# Side-chain choices for a nanobody against a Nostoc ParB-family protein

The surface covered by this nanobody is a patchwork of short helices and loops, where acidic, basic and hydrophobic side chains lie close together. It belongs to a ParB/RepB/Spo0J family partition protein from Nostoc, and the sequence used may be a single domain.

Target sequence: MTNIQIKERKVTELHPHPKNDSIYGDEDIEQLAQDIERSKWVKPLIVTPEGTIISEHRRWKAVSSLGWVTVPVEEKEFTDEIAELEALLVLVK

Starting nanobody: EVQLVESGGGLVQAGESLRLSCAASGSLSNSGEVGWYRQPPGKQREGVAAIYISGYIQYAESVKGRFAISKANAKNTVYLQMNSLRPEDTAVYYCKVLKGGRSYWGQGTQVTVSS

Folding the sequences together gives this model.
């Protein structure tokens, strides 16, 4: 049995990682939002308990623009800042 | 549908400031992103600053500490304060709103910074 739990968090409680410098282009977000509207589903975001987004920043922007109140997330704690930054570098790509 | 009209562009000398405004035809509340992009001469459009639905603000590295984005929801207006302007800030500046899964763009305002 996996200990991973998917939970719902308010989109307004989440924010991009401070080290994520990308301001993504519109065409990527618009197509993603259309796909989400069609499927009614998003892959859970990876976030810290504090609400910092580690992966799937584009999905967060898309669902926010679509008026979703909450989004599915997997919360992960990191033992230190270096481990968190390493996860960000691997997952943001 | 949201219509956006930018204003405040112009010709200035390096080191001076400009304030851009973007008037929206509808509410900016609950927008997924409200932001400014720019297209330098001969280059692709690039992100400059954004406000997200959480209130979090993001800047391009090249403008951090010099530019400030803000919005006035009661006025349906987005601002970009641009200080310490440099010739490389020369570009057409576009306002953007991401709402309802769609991106809405203004027509752009020219900013030219001479040395």
């Amino acid at each position: 049995m996996t200990n991973i739990q998917i939970k719902e968090r308010k989109v307004t409680e989440l924010h991009p990682h401070p080290k994520n410098d990308s301001i993504y282009g519109d065409e990527d977000i618009e197509q993603l939002a259309q796909d989400i509207e069609r499927s009614k589903w998003v892959k859970p975001l990876i976030v810290t308990p504090e609400g910092t987004i580690i992966s799937e920043h584009r999905r967060w922007k898309a669902v926010s623009s679509l008026g979703w109140v909450t989004v599915p997330v997997e919360e992960k704690e990191f033992t230190d800042e270096i481990a968190e930054l390493e996860a960000l570098l691997v997952l943001v790509k | 549908e949201v219509q956006l009209v930018e204003s405040g562009g112009g010709l200035v000398q390096a080191g001076e400031s400009l304030r851009l405004s973007c008037a929206a035809s509808g509410s900016l509340s609950n927008s997924g992103e409200v932001g400014w992009y720019r297209q330098p001469p001969g280059k692709q459009r690039e992100g400059v600053a954004a406000i997200y639905i959480s209130g979090y603000i993001q800047y391009a590295e090249s403008v951090k500490g010099r530019f400030a984005i803000s919005k006035a929801n009661a006025k349906n207006t987005v601002y970009l304060q641009m200080n310490s302007l440099r010739p490389e800030d020369t570009a057409v500046y576009y306002c953007k709103v991401l709402k309802g899964g769609r991106s809405y763009w203004g027509q752009g305002t020219q900013v030219t910074v001479s040395s």

Both chains are numbered sequentially, without an antibody numbering scheme. Every statement about binding rests on computed structures, and nothing here comes from an experiment. Each step modifies the best design so far and is compared with it.

## 1. G101A

G101A, in CDR3, brings a predicted loss. The glycine backbone hydrogen-bonds to target Ser65, whereas alanine gives up that bond and touches target Ala33. Even a methyl group may disturb the loop's shape here.

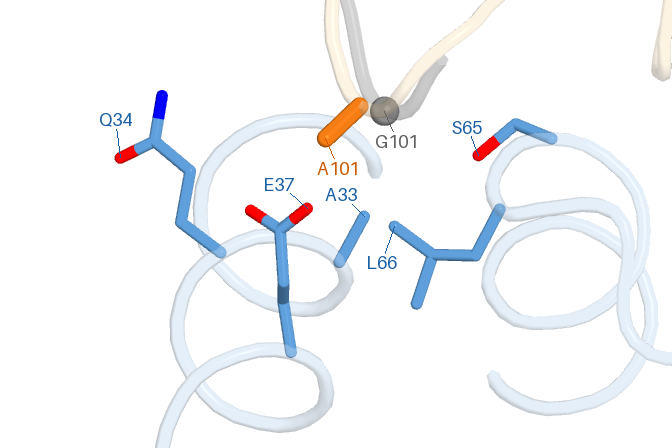
G101A near target Ala33 and Ser65, with the old side chain in gray, the new in orange and target residues in blue. In every panel, a dashed line is a polar contact in that particular model; a bond that most other predictions lack is treated as absent in the text.

## 2. S54M

With S54M, in CDR2, predicted affinity decreases. Methionine still rests against target Thr12 but cannot replace serine's hydrogen bond to the backbone of target Leu14. The neighboring binder Ile53 also loses contact with target Ser64.

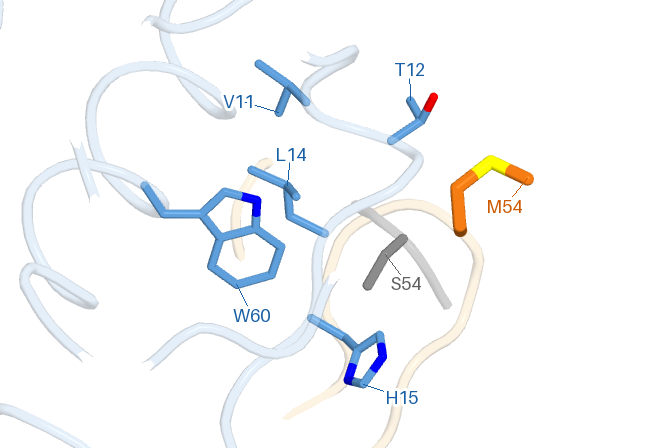
S54M beside target Thr12 and Leu14.

## 3. G101F

G101F causes a large predicted loss. No reliable binding pose emerges, so the new contacts are unknown. Given the alanine result, a phenyl ring probably demands more room than the loop can offer near target Ser65.

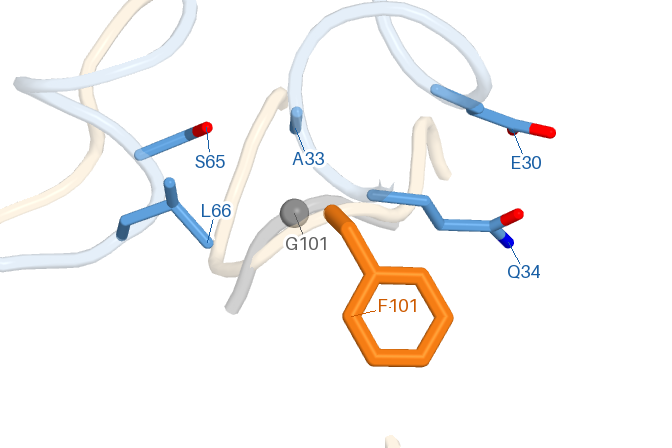
G101F with target Ala33, Gln34 and Ser65.

## 4. Y52T

Predicted affinity increases with Y52T, in CDR2, and the substitution is carried forward. Threonine keeps tyrosine's contacts with target Pro16 and Trp60 but no longer reaches Lys61. That lysine now packs against binder Glu33 and hydrogen-bonds to binder Gln58, while binder Ile53 meets Trp60. The smaller residue may let its neighbors settle closer, although the salt bridge from binder Lys96 to target Asp26 is lost.

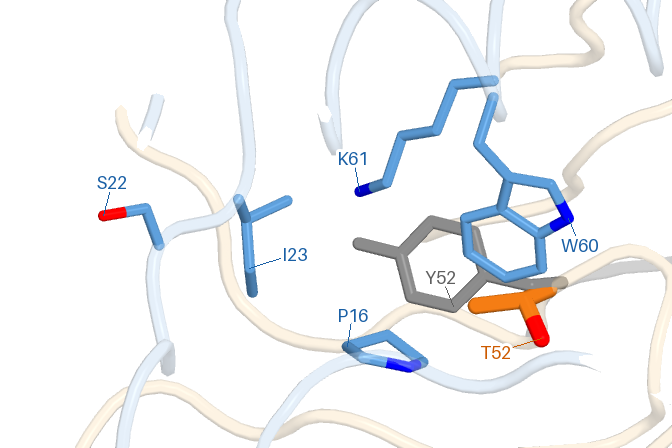
Y52T among target Pro16, Trp60 and Lys61.

## 5. E33T

E33T, in CDR1, sharply decreases predicted affinity. Glutamate forms a salt bridge with target Lys61, and the threonine variant cannot be placed on the target with confidence. Short and uncharged, threonine presumably removes an electrostatic anchor.

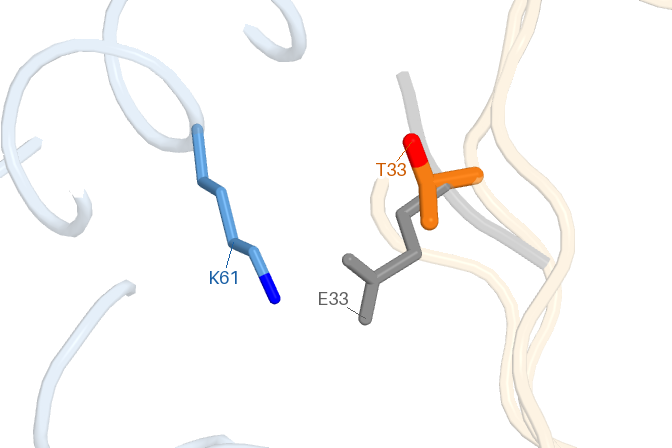
E33T and target Lys61, with the variant laid onto the earlier design's pose.

## 6. G101S

The outcome of G101S is a predicted loss. Serine touches target Ala33 and Gln34 but forfeits glycine's backbone bond to Ser65. Hydrogen bonds gained from binder Gly100 to target Ser65 and from binder Ser103 to target Asp26 do not appear to compensate. Polar and nonpolar replacements both fall short, suggesting that the loop needs glycine's compactness or flexibility.

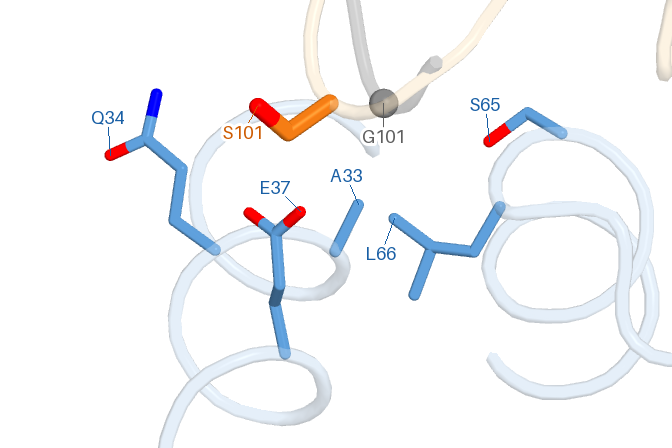
G101S near target Ala33, Gln34 and Ser65.

## 7. L98V

Shortening a CDR3 side chain through L98V decreases predicted affinity. Leucine spans target Ile29 and Ser65, while valine reaches only the serine. Binder Gly101 also loses its bond to Ser65, although binder Ser103 gains one to target Asp26. Leucine's hydrophobic reach seems to help seat the loop.

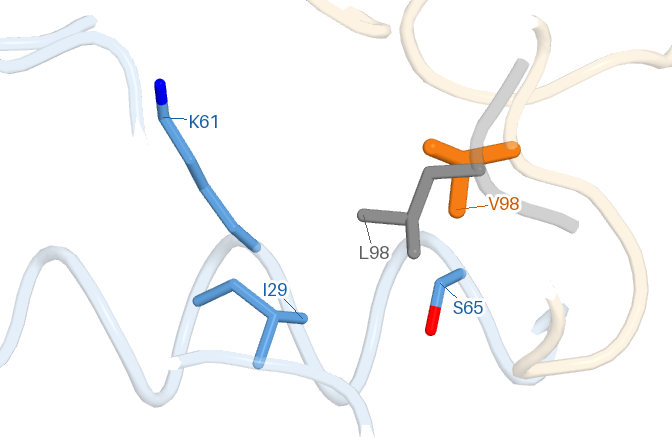
L98V facing target Ile29, Lys61 and Ser65.

## 8. S54N

S54N gives a predicted loss. Asparagine preserves the contact with target Thr12 and the bond to the Leu14 backbone, and even adds a bond to the Thr12 backbone. However, binder Ile53 separates from target Trp60. As with methionine, a larger residue may displace its neighbor, so hydrogen bonding alone seems insufficient.

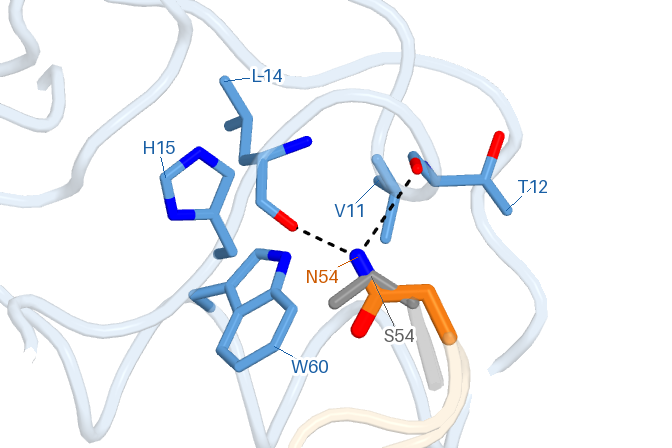
S54N with target Thr12, Leu14 and Trp60.

## 9. Y59G

Y59G, in CDR2, leaves predicted affinity essentially unchanged and is not retained. Both residues only graze target Asp21 and Ile23, so the ring apparently contributes little to the interface.

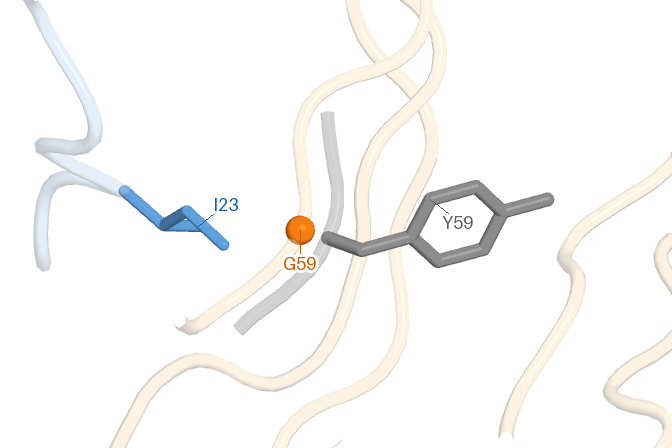
Y59G near target Ile23.

## 10. S103K

No clear predicted change follows S103K, in CDR3, and serine stays. Lysine maintains the packing and backbone bond with target Glu30, but exchanges contact with Asp26 for a hydrogen bond to the Glu27 backbone. Despite these acidic surroundings, it forms no salt bridge.

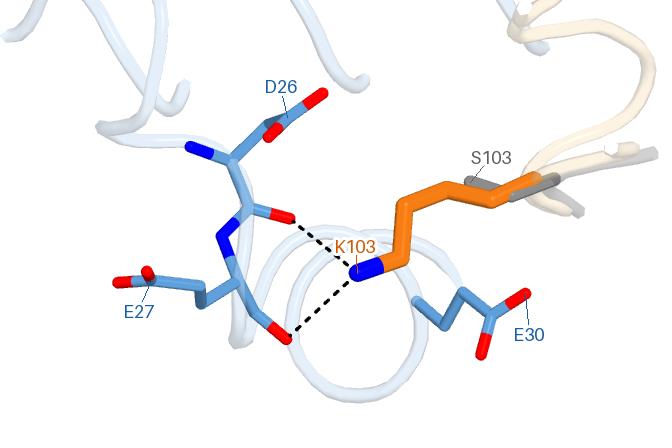
S103K beside target Asp26, Glu27 and Glu30.

## 11. Q58K

Q58K, in CDR2, yields a predicted gain and joins Y52T in the best design so far. Glutamine touches target Pro16 and hydrogen-bonds to Lys61 and the backbones of Asn20 and Ser22. Lysine instead lies against target Asp21 and Ile23. Binder Tyr56 gains packing and a hydrogen bond with Asp21, and binder Glu61 no longer sits near that like charge. A better environment for the aspartate plausibly outweighs the lost bonds and the new lysine's proximity to target Lys61.

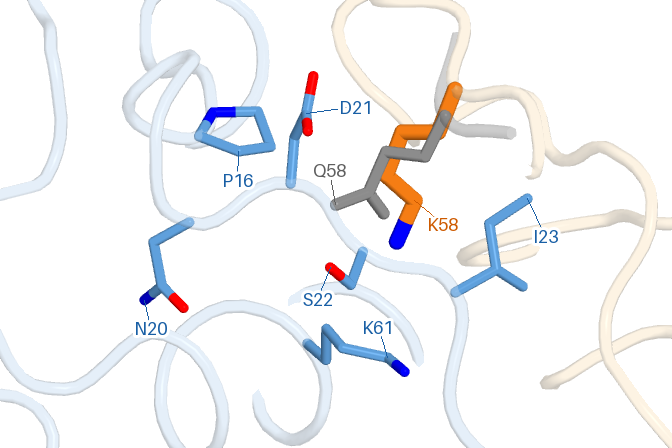
Q58K among target Asp21, Ile23 and Lys61.

## 12. R102Y

Predicted affinity decreases with R102Y, in CDR3. Arginine only brushes target Glu30, while tyrosine packs against Gln34. These contacts do not explain the loss, though removing a positive charge near an acidic patch may contribute.

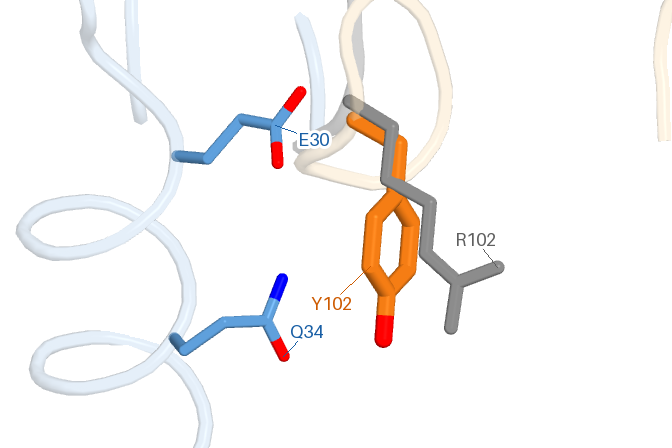
R102Y with target Glu30 and Gln34.

## 13. G32I/L98W/G100P/R102S

Combining G32I/L98W/G100P/R102S produces a large predicted loss. The model finds no dependable pose. Beforehand, binder Leu98 fits against target Ile29, Lys61 and Ser65, binder Gly100 pairs its backbone with Ser65, and binder Gly32 and Arg102 make only marginal contact. Tryptophan could crowd the interface, and proline restricts the backbone and lacks an amide hydrogen, but no single substitution can be blamed.

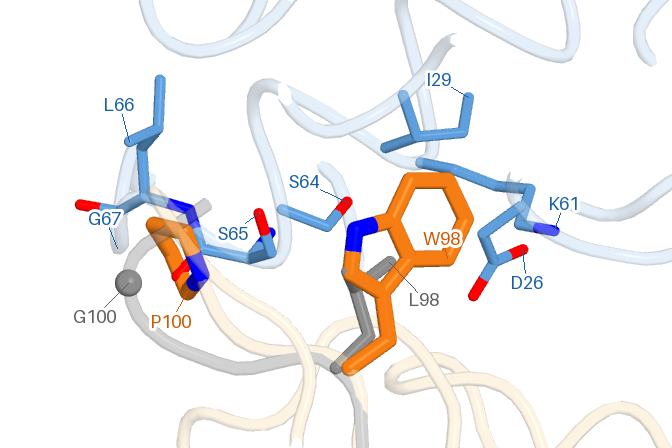
L98W and G100P near target Ile29, Lys61 and Ser65, with the variant laid onto the earlier design's pose.

## 14. N30G/G32A/T52Y/S103R

With N30G/G32A/T52Y/S103R, predicted affinity increases, and the whole set is carried forward. In CDR1, position 30 remains peripheral, while Ala32 packs against target Lys61, Ser64 and Ser65, where glycine made little contact. The restored Tyr52 adds target Ile23 and Lys61 to threonine's contacts with Pro16 and Trp60.

Binder Arg103 keeps the backbone bond to target Glu30 and replaces serine's hydrogen bond to Asp26 with a salt bridge. It also bonds to the Glu27 backbone and lies along Asp26, Glu27, Ile29 and Glu30. Elsewhere, binder Lys58 gains a salt bridge with target Asp21 and a bond to the Pro18 backbone, binder Tyr56 releases Asp21, and framework Tyr37 shifts from target Ile23 to Tyr24.

Fuller packing and better charge pairing are plausible causes, but the individual contributions are unresolved. In particular, tyrosine's return does not show that it surpasses threonine here.

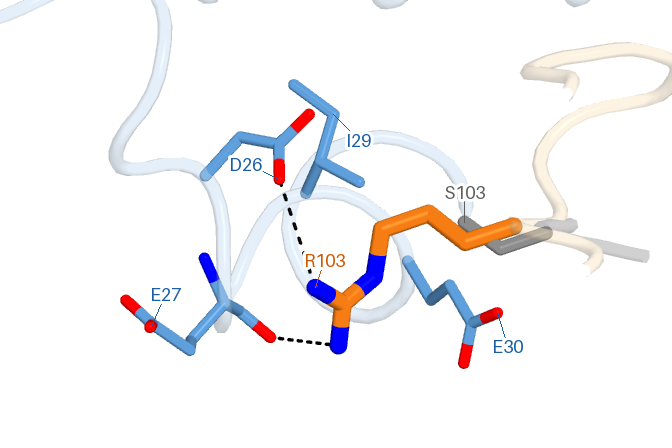
S103R alongside target Asp26, Glu27, Ile29 and Glu30.

## 15. G100D

G100D makes little difference to predicted affinity and is set aside. Aspartate preserves glycine's backbone-to-backbone bond with target Ser65, and binder Gly101 gains one of the same kind. A contact made through the main chain can apparently tolerate this side chain.

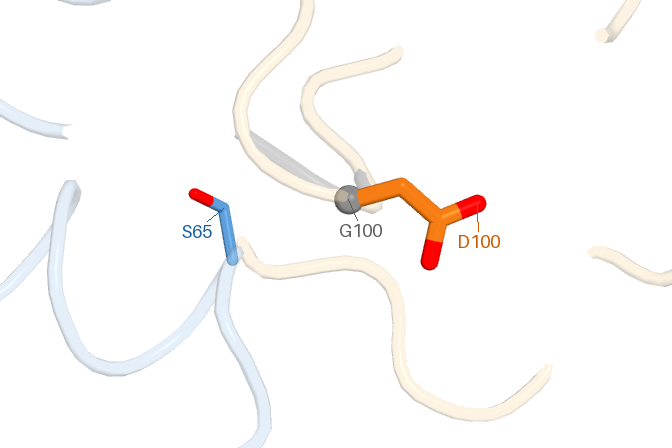
G100D next to target Ser65.

## 16. K99N

Predicted affinity holds steady with K99N, in CDR3, so lysine remains. Neither residue does more than skim target Ser65, which suggests that this charge matters little.

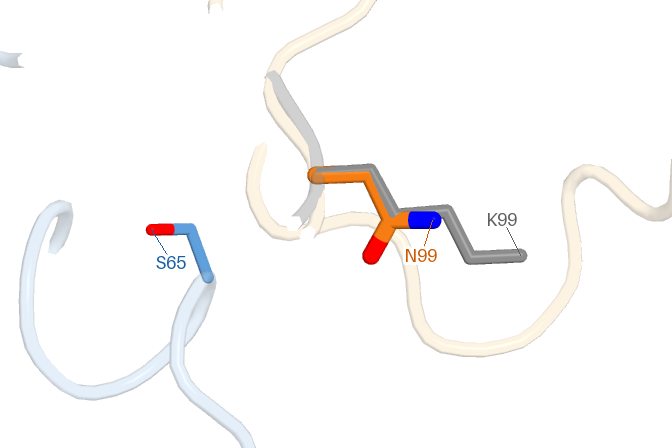
K99N near target Ser65.

## 17. L98H

L98H results in a predicted loss. Histidine retains leucine's contacts with target Ile29, Lys61 and Ser65 and adds a hydrogen bond to Ser65. Binder Gly101 and Arg103 also gain bonds to the backbones of target Ser65 and Asp26, respectively. The contacts alone do not account for the decrease, but a polar ring may suit the surface beside Ile29 less well than leucine.

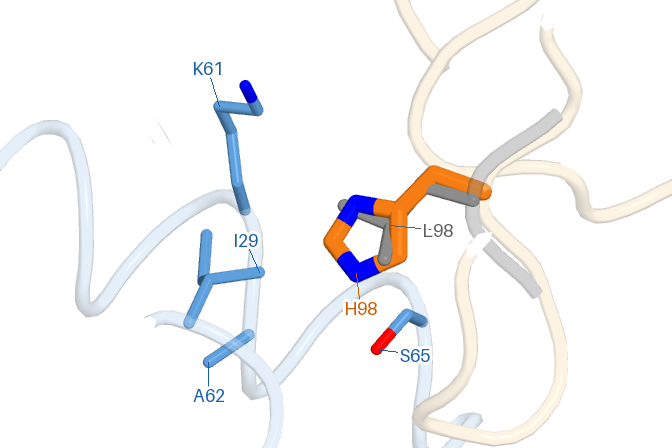
L98H facing target Ile29, Lys61 and Ser65.

## What the target asks of a binder

The best design overall comes from step 14 and differs from the start by N30G/G32A/Q58K/S103R. It represents a large predicted gain, with a confidently modelled interface.

Final nanobody: EVQLVESGGGLVQAGESLRLSCAASGSLSGSAEVGWYRQPPGKQREGVAAIYISGYIKYAESVKGRFAISKANAKNTVYLQMNSLRPEDTAVYYCKVLKGGRRYWGQGTQVTVSS

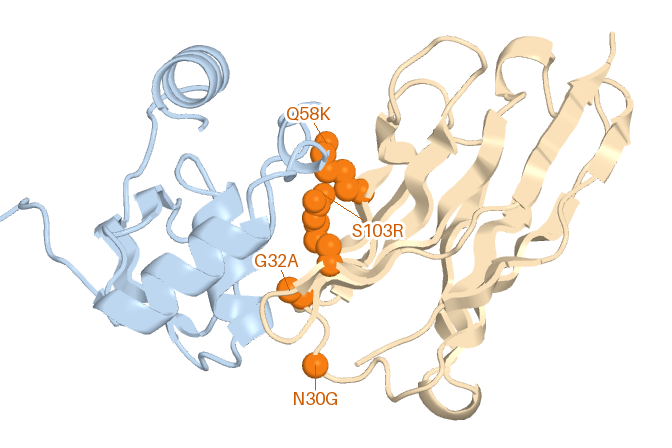
The final complex, with the target in pale blue, the binder in pale orange and side chains that differ from the start as orange spheres.

The predictions favor complementary charges, with binder Glu33 facing target Lys61 and binder Lys58 facing target Asp21. Binder Lys96 and Arg103 pair with target Asp26, although neither Arg103 nor the snugly packed Ala32 is tested alone.

Packing comes from binder Tyr52, Ile53 and Tyr56 around target Val11, Pro16 and Trp60, with threonine also viable at position 52. Binder position 98 favors leucine, a hydrophobic side chain long enough to reach target Ile29. Small residues are preferred where backbone bonds form, notably binder Ser54 against target Leu14 and binder Gly101 against target Ser65.

Binder positions 59, 99 and 100 tolerate the single substitutions tried. The predictions argue against removing the charge at binder position 33, enlarging 54 or 101, shortening 98 or making it polar, and placing tyrosine at 102. Extra hydrogen bonds do not by themselves secure a predicted gain on this surface.